User: The target is TfoX N-terminal domain-containing protein, from Hyphomicrobiales.

Target sequence: MDARQLEAFFAPVLPVRTHRMFGGIGIYDGDAMFALSIGDRVYLKTDDITRPLHAEAGGEPFRIRMRGVLRETSYWSFPDGALTDAGAFAGWIALAREASGRAAARKLRPRASPSPAHPR

Starting nanobody, numbered sequentially: QVQLVESGGGLVQAGGSLTLSCVASGRTSDVRAMGWFRQAPGKEREFVAAIGWSDGSTNYADSVKGRFTISRDDAKNTVYLQMNSLKPEETAVYYCAATPFTRGISREKYYIYWGQGTQVTVSS

This is the structural model for those sequences.
Amino acid sequence: MDARQLEAFFAPVLPVRTHRMFGGIGIYDGDAMFALSIGDRVYLKTDDITRPLHAEAGGEPFRIRMRGVLRETSYWSFPDGALTDAGAFAGWIALAREASGRAAARKLRPRASPSPAHPR
Amino acid sequence: QVQLVESGGGLVQAGGSLTLSCVASGRTSDVRAMGWFRQAPGKEREFVAAIGWSDGSTNYADSVKGRFTISRDDAKNTVYLQMNSLKPEETAVYYCAATPFTRGISREKYYIYWGQGTQVTVSS
């Protein structure tokens, strides 16, 4: 899928930004990548909370070969039937955006958030 | 998208009863289950009850089983939570939530549509 096809694919749920990568296309909500397109397939970001949900529903991990070893990534396919059910389609995308948001927050967690200097 | 509006919260004495309502609007054909969650001050949000749209199956947290009843009115896209024998520790903001999924309806992670919440205060 190309960038225009991916924008159309996600448009029922949200406007997305795409960025070409080695071997595929990254799909972003703002600065956070929540999906990955490889060939004609779209994979959704998962974490330890959402991965079991994908597995239970028949999703499969995208795997890459690194130094001769096949390694699972955190990106998992849409589960069975999700592409033909608008509610499920939107639901799995929302879970991917949550996993992506948690990953971004983990990198910022050790710092105290700056408070607003003064309320208005 | 789906909009959820809770009502029926308020102040009630311990041992009393209260009925919460939640009206769903928008793309309600995408909803497969609706439920109630609650968050007490300083605590994590917890599951209370849920009802499936197609099979009417119900699920309750152990702490409310036998005292709370969830029901629905399909014609009004409305879910009700009847709360009986209320305890002071059940003081919380109660949130209506909806999910497009048919499985895991007691799991918060499956709920993607949320109301703003309604306050329930149980005085001793």

Expert: All structures and outcomes here are computed predictions about the interface, not measurements.

User: Will the target be bound less tightly after changing the nanobody's isoleucine 112 to methionine?

Expert: Yes, less tightly, by prediction. Ile112, in CDR3, only grazes the target's Gly91 and Ala94, and the mutant has no reliable pose. A longer, more flexible side chain may fit poorly against that helix. The starting design remains the parent.

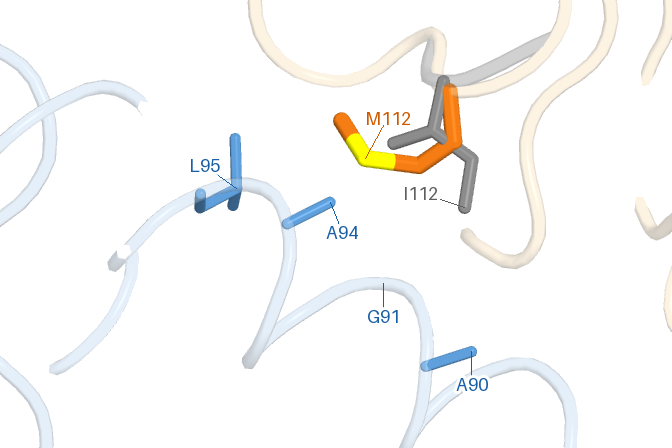
Isoleucine 112 to methionine on the parent's pose, near target Gly91 and Ala94, with the old side chain gray, the new orange and the target blue. Throughout, dashed lines are the polar contacts of just the one model drawn; the discussion ignores those that don't recur across predictions.

User: How does a mutant with arginine 27 to glutamate and isoleucine 112 to valine fare against the parent?

Expert: It is predicted to fare worse. Arg27, in CDR1, lightly brushes the target's Pro12. One change reverses its charge and the other shortens Ile112, but with the binding position uncertain, neither can be singled out.

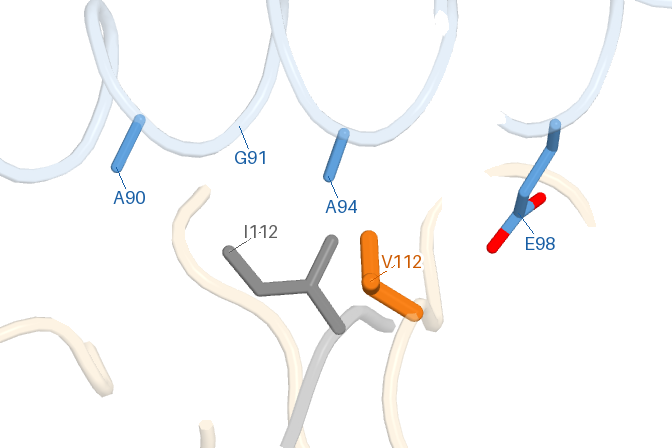
Isoleucine 112 to valine, with target Ala90, Gly91, Ala94 and Glu98.

User: Arginine 32 to asparagine with lysine 109 to arginine: keep or toss?

Expert: Toss; predicted binding worsens. In the parent, Arg32 in CDR1 forms a salt bridge with the target's Asp85, and Lys109 in CDR3 rests against its Ile49. The mutant cannot be placed reliably. Neutral asparagine cannot form that bridge, a plausible cause, though the other change may contribute.

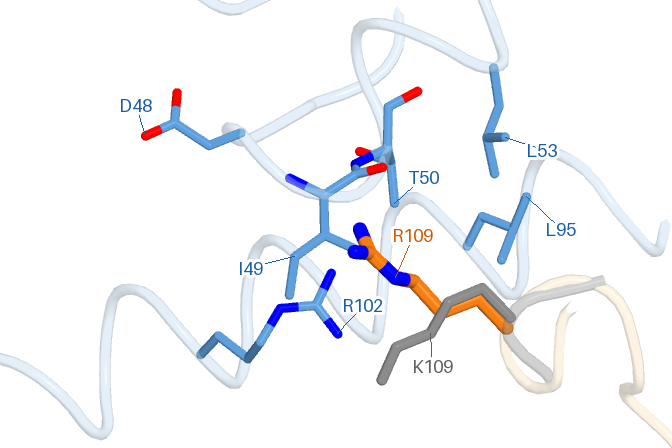
Lysine 109 to arginine on the parent's pose, near target Ile49 and Leu53.

User: True or false: with phenylalanine 101 to lysine and arginine 103 to glutamate, the nanobody no longer binds as well as the parent.

Expert: True, it is expected to bind less well, and no clear pose emerges. Both sit in CDR3, where Phe101 lies against the target's Gly91, Trp92 and Leu95, and Arg103 hydrogen-bonds to the backbone of its Glu56. A charge on a hydrophobic patch and an acid beside an acid could each be costly.

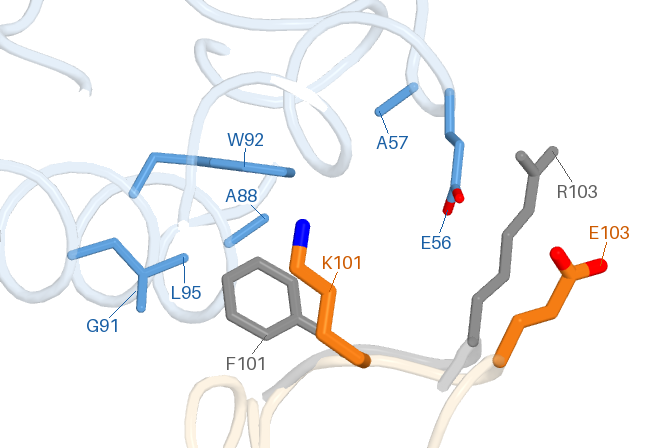
Phenylalanine 101 to lysine and arginine 103 to glutamate on the parent's pose, near target Glu56, Trp92 and Leu95.

User: Say we change arginine 27 to tyrosine. Gain, loss or no real change?

Expert: A predicted loss, with no dependable pose. Arg27's faint contact with the target's Pro12 hardly explains that. The parent stays as it is.

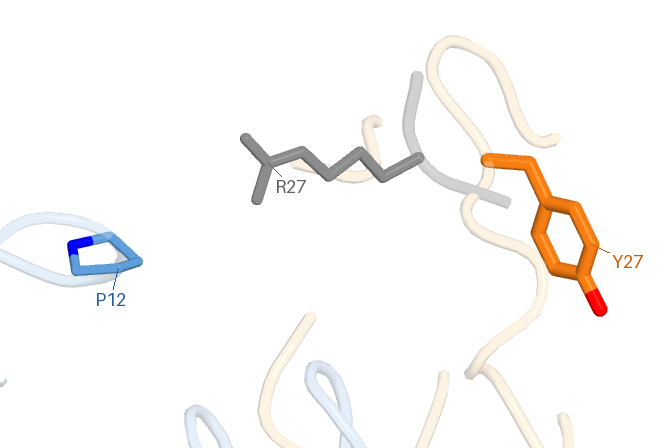
Arginine 27 to tyrosine on the parent's pose, beside target Pro12.

User: Will the target be bound less tightly after changing tyrosine 110 to tryptophan?

Expert: No, far more tightly in the prediction. Tyr110, in CDR3, packs against the target's Leu53, whereas tryptophan reaches Leu53, Glu56 and Trp92. The nanobody's Arg103 also gains contact with target Ala57. The larger double ring probably spans the surface between two helices that tyrosine only partly covers. This mutant becomes the parent.

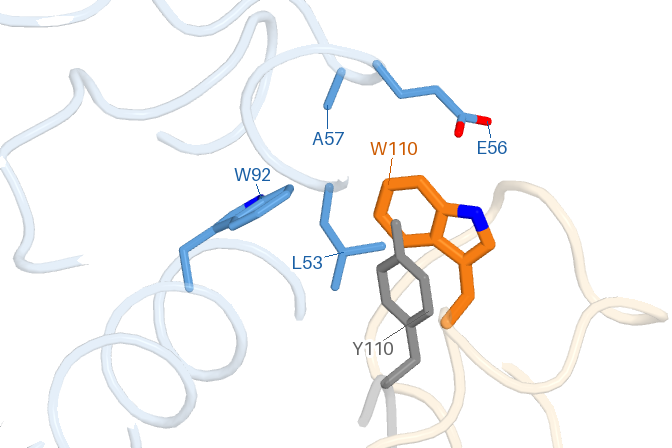
Tyrosine 110 to tryptophan, with target Leu53, Glu56, Ala57 and Trp92.

User: How does aspartate 30 to histidine compare with the parent?

Expert: It is predicted to fare better. Asp30, in CDR1, lies against the target's Gly87, and histidine covers Ala86 as well. Those small residues leave an exposed surface that may suit a flat ring. His30 joins Trp110 in the new parent.

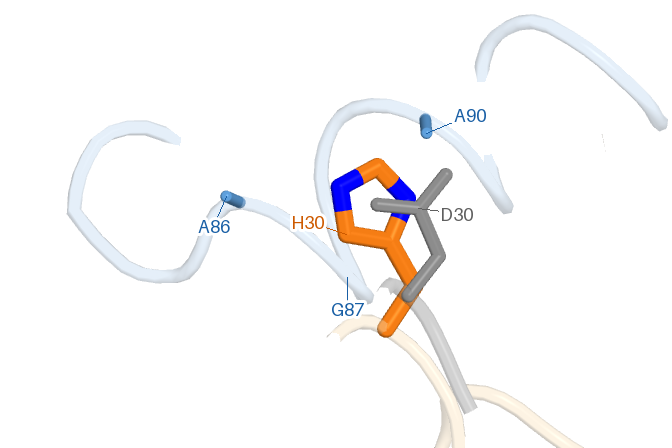
Aspartate 30 to histidine, with target Ala86, Gly87 and Ala90.

User: Arginine 32 to lysine with glycine 52 to arginine: keep or toss?

Expert: Keep; computed binding improves. Lysine preserves the positive charge and the salt bridge to the target's Asp85. Position 52, in CDR2, has no lasting target contact as either glycine or arginine. The contacts don't explain the gain or show which change supplies it, and both pass into the parent.

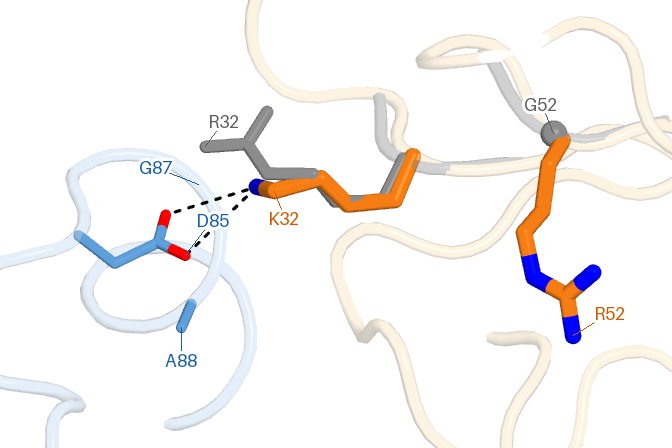
Arginine 32 to lysine and glycine 52 to arginine, with target Asp85, Gly87 and Ala88.

User: True or false: with histidine 30 to aspartate, the nanobody no longer binds as well as the parent.

Expert: True, modelled binding is weaker. Going back to aspartate keeps contact with the target's Gly87 but gives up Ala86, which supports the idea that the ring's wider coverage helps. His30 stays.

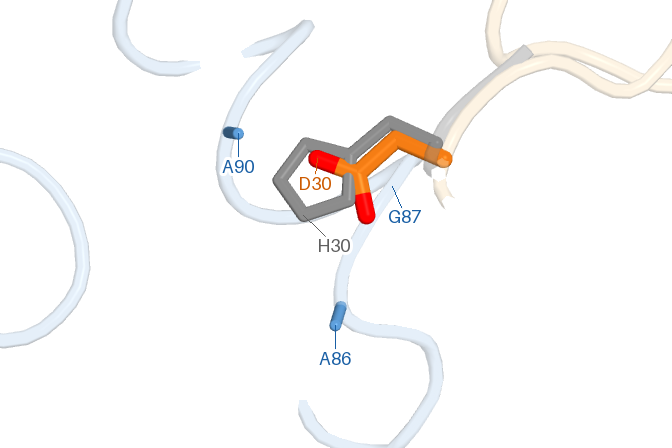
Histidine 30 to aspartate, with target Ala86, Gly87 and Ala90.

User: Say we change arginine 107 to glycine and tryptophan 110 to tyrosine. Gain, loss or no real change?

Expert: A large predicted loss, and the pose becomes uncertain. Arg107, in CDR3, forms a salt bridge with the target's Glu56, which glycine cannot do, and Trp110 covers target Leu53, Glu56 and Trp92. The earlier gain from tryptophan suggests that its removal matters, but Arg107's share is unknown.

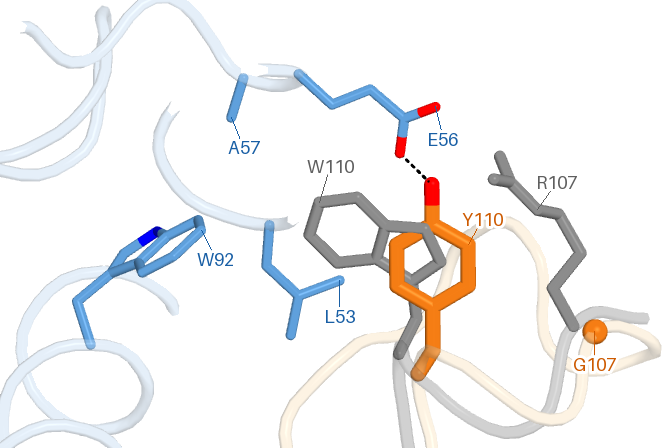
Arginine 107 to glycine and tryptophan 110 to tyrosine, with target Leu53, Glu56 and Trp92.

User: Will the target be bound less tightly after changing lysine 109 to valine and isoleucine 112 to methionine?

Expert: Yes, it is expected to be bound much less tightly. In this parent, Lys109 packs against the target's Leu53 and forms a salt bridge with its Glu56, while Ile112 sits on its Gly91 and Leu95. The mutant has no trustworthy pose. Valine lacks lysine's reach and charge, and methionine alone is unfavorable in the starting design, so both may contribute.

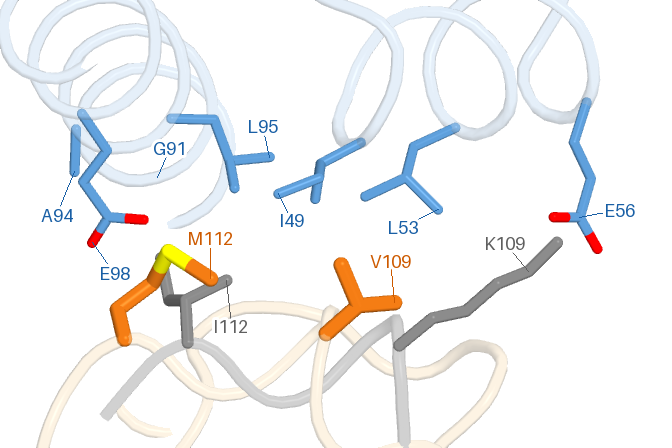
Lysine 109 to valine and isoleucine 112 to methionine, with target Leu53, Glu56, Gly91 and Leu95.

User: How does arginine 103 to leucine with tryptophan 110 to tyrosine fare against the parent?

Expert: Far worse in the prediction, without a clear binding position. Arg103 rests on the target's Ala57, and Trp110 on its Leu53, Glu56 and Trp92. Shrinking the ring again is a likely cause, which leaves leucine's own effect unresolved.

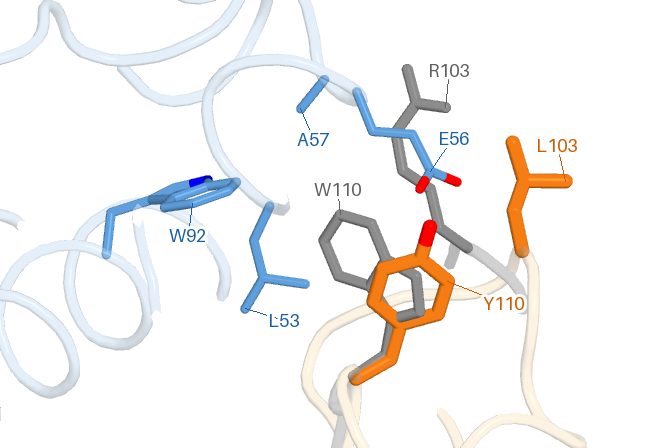
Arginine 103 to leucine and tryptophan 110 to tyrosine on the parent's pose, with target Leu53, Ala57 and Trp92.

User: Histidine 30 to serine: keep or toss?

Expert: Toss; predicted binding worsens. Histidine covers the target's Ala86 and Gly87, while little serine just skims Gly87. Since serine and aspartate both fall short, histidine's advantage seems to involve its size, beyond simply lacking a negative charge.

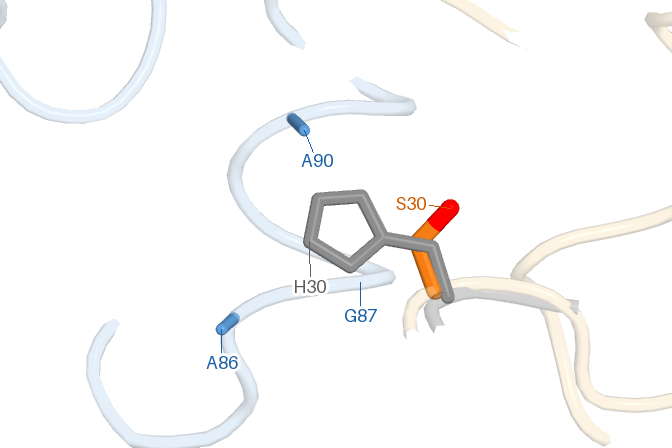
Histidine 30 to serine, with target Ala86, Gly87 and Ala90.

User: True or false: with lysine 109 to glutamate, the nanobody no longer binds as well as the parent.

Expert: True, it is predicted to bind less well. Glutamate still packs against the target's Leu53, but the salt bridge to its Glu56 is gone, and the nanobody's Ile112 loses contact with target Gly91. This points to the positive charge as a useful part of Lys109, which stays.

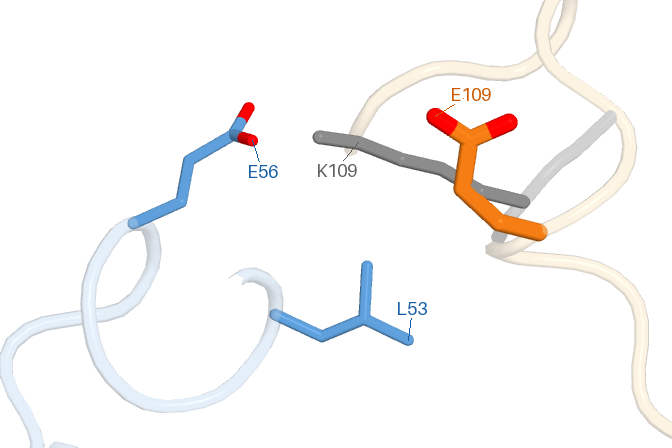
Lysine 109 to glutamate, with target Leu53 and Glu56.

User: Say we change phenylalanine 101 to leucine and arginine 103 to valine. Gain, loss or no real change?

Expert: A large computed loss, with no reliable pose. The parent's Phe101 spreads over the target's Ala88, Gly91, Trp92 and Leu95, and Arg103 reaches its Ala57. Both replacements are hydrophobic but smaller, so either could leave a gap.

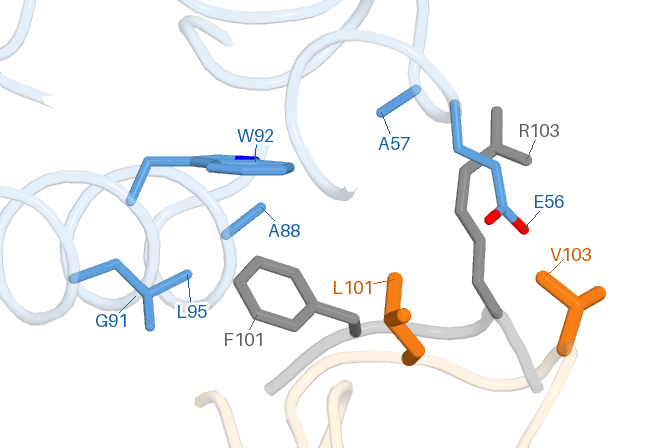
Phenylalanine 101 to leucine and arginine 103 to valine on the parent's pose, near target Ala57, Trp92 and Leu95.

User: Will the target be bound less tightly after changing only arginine 103 to valine?

Expert: Yes, less tightly, by prediction. Arginine lies against the target's Ala57, while valine, probably too short, makes no stable contact. The loss is smaller than with Leu101 alongside, suggesting that replacing Phe101 carries its own cost.

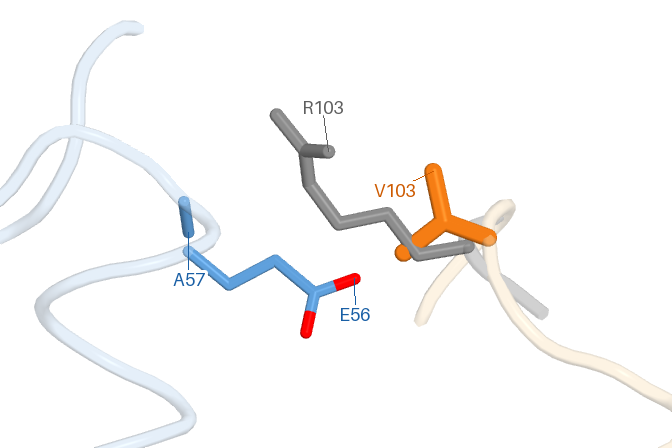
Arginine 103 to valine, with target Glu56 and Ala57.

User: How does arginine 27 to lysine with phenylalanine 101 to leucine compare with the parent?

Expert: It is predicted to fare far worse, and its pose is uncertain. In this parent, Arg27 hydrogen-bonds to the backbone of the target's Pro12, and Phe101 covers the patch around its Trp92. Both mutants carrying Leu101 suffer large losses, hinting that the aromatic ring matters, though Lys27 may also hurt.

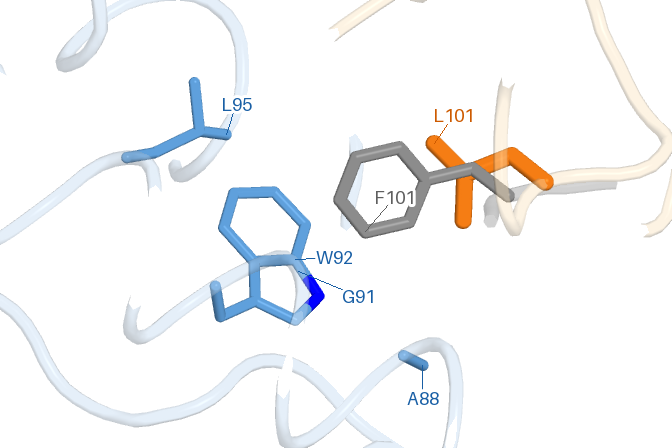
Phenylalanine 101 to leucine on the parent's pose, with target Ala88, Gly91, Trp92 and Leu95.

User: Which design is best overall?

Expert: The current parent, which carries aspartate 30 to histidine, arginine 32 to lysine, glycine 52 to arginine and tyrosine 110 to tryptophan. It has a confidently modelled interface and is predicted to bind far better than the starting nanobody.

Its sequence: QVQLVESGGGLVQAGGSLTLSCVASGRTSHVKAMGWFRQAPGKEREFVAAIRWSDGSTNYADSVKGRFTISRDDAKNTVYLQMNSLKPEETAVYYCAATPFTRGISREKWYIYWGQGTQVTVSS

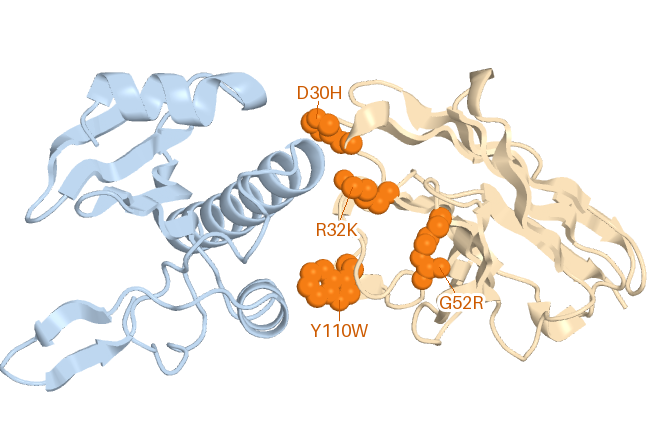
The whole final complex, with the target pale blue, the nanobody pale orange and the side chains that differ from the start as orange spheres.

User: What does this target want from a binder?

Expert: The predictions favor large rings from CDR3 on the target's hydrophobic helical surface. Tryptophan at 110, across target Leu53, Glu56 and Trp92, is the clearest gain. Phe101 and Ile112 cover the neighboring patch around target Gly91 and Leu95, while Pro100 and a histidine ring at 30 meet target Gly87.

Around that core, they favor long, positive side chains: Lys109 and Arg107 at target Glu56, Arg103 at target Ala57, and Lys32 at target Asp85. The evidence for positions 32 and 107 comes only from paired changes, as does that for Arg52. At the edge, the nanobody's Arg27 and framework Gln1 hydrogen-bond to the backbone of target Pro12 and Val13, respectively.

The predictions argue against smaller side chains at 30, 103 and 110, an acid at 109, methionine at 112, tyrosine at 27 and, less directly, giving up the ring at 101.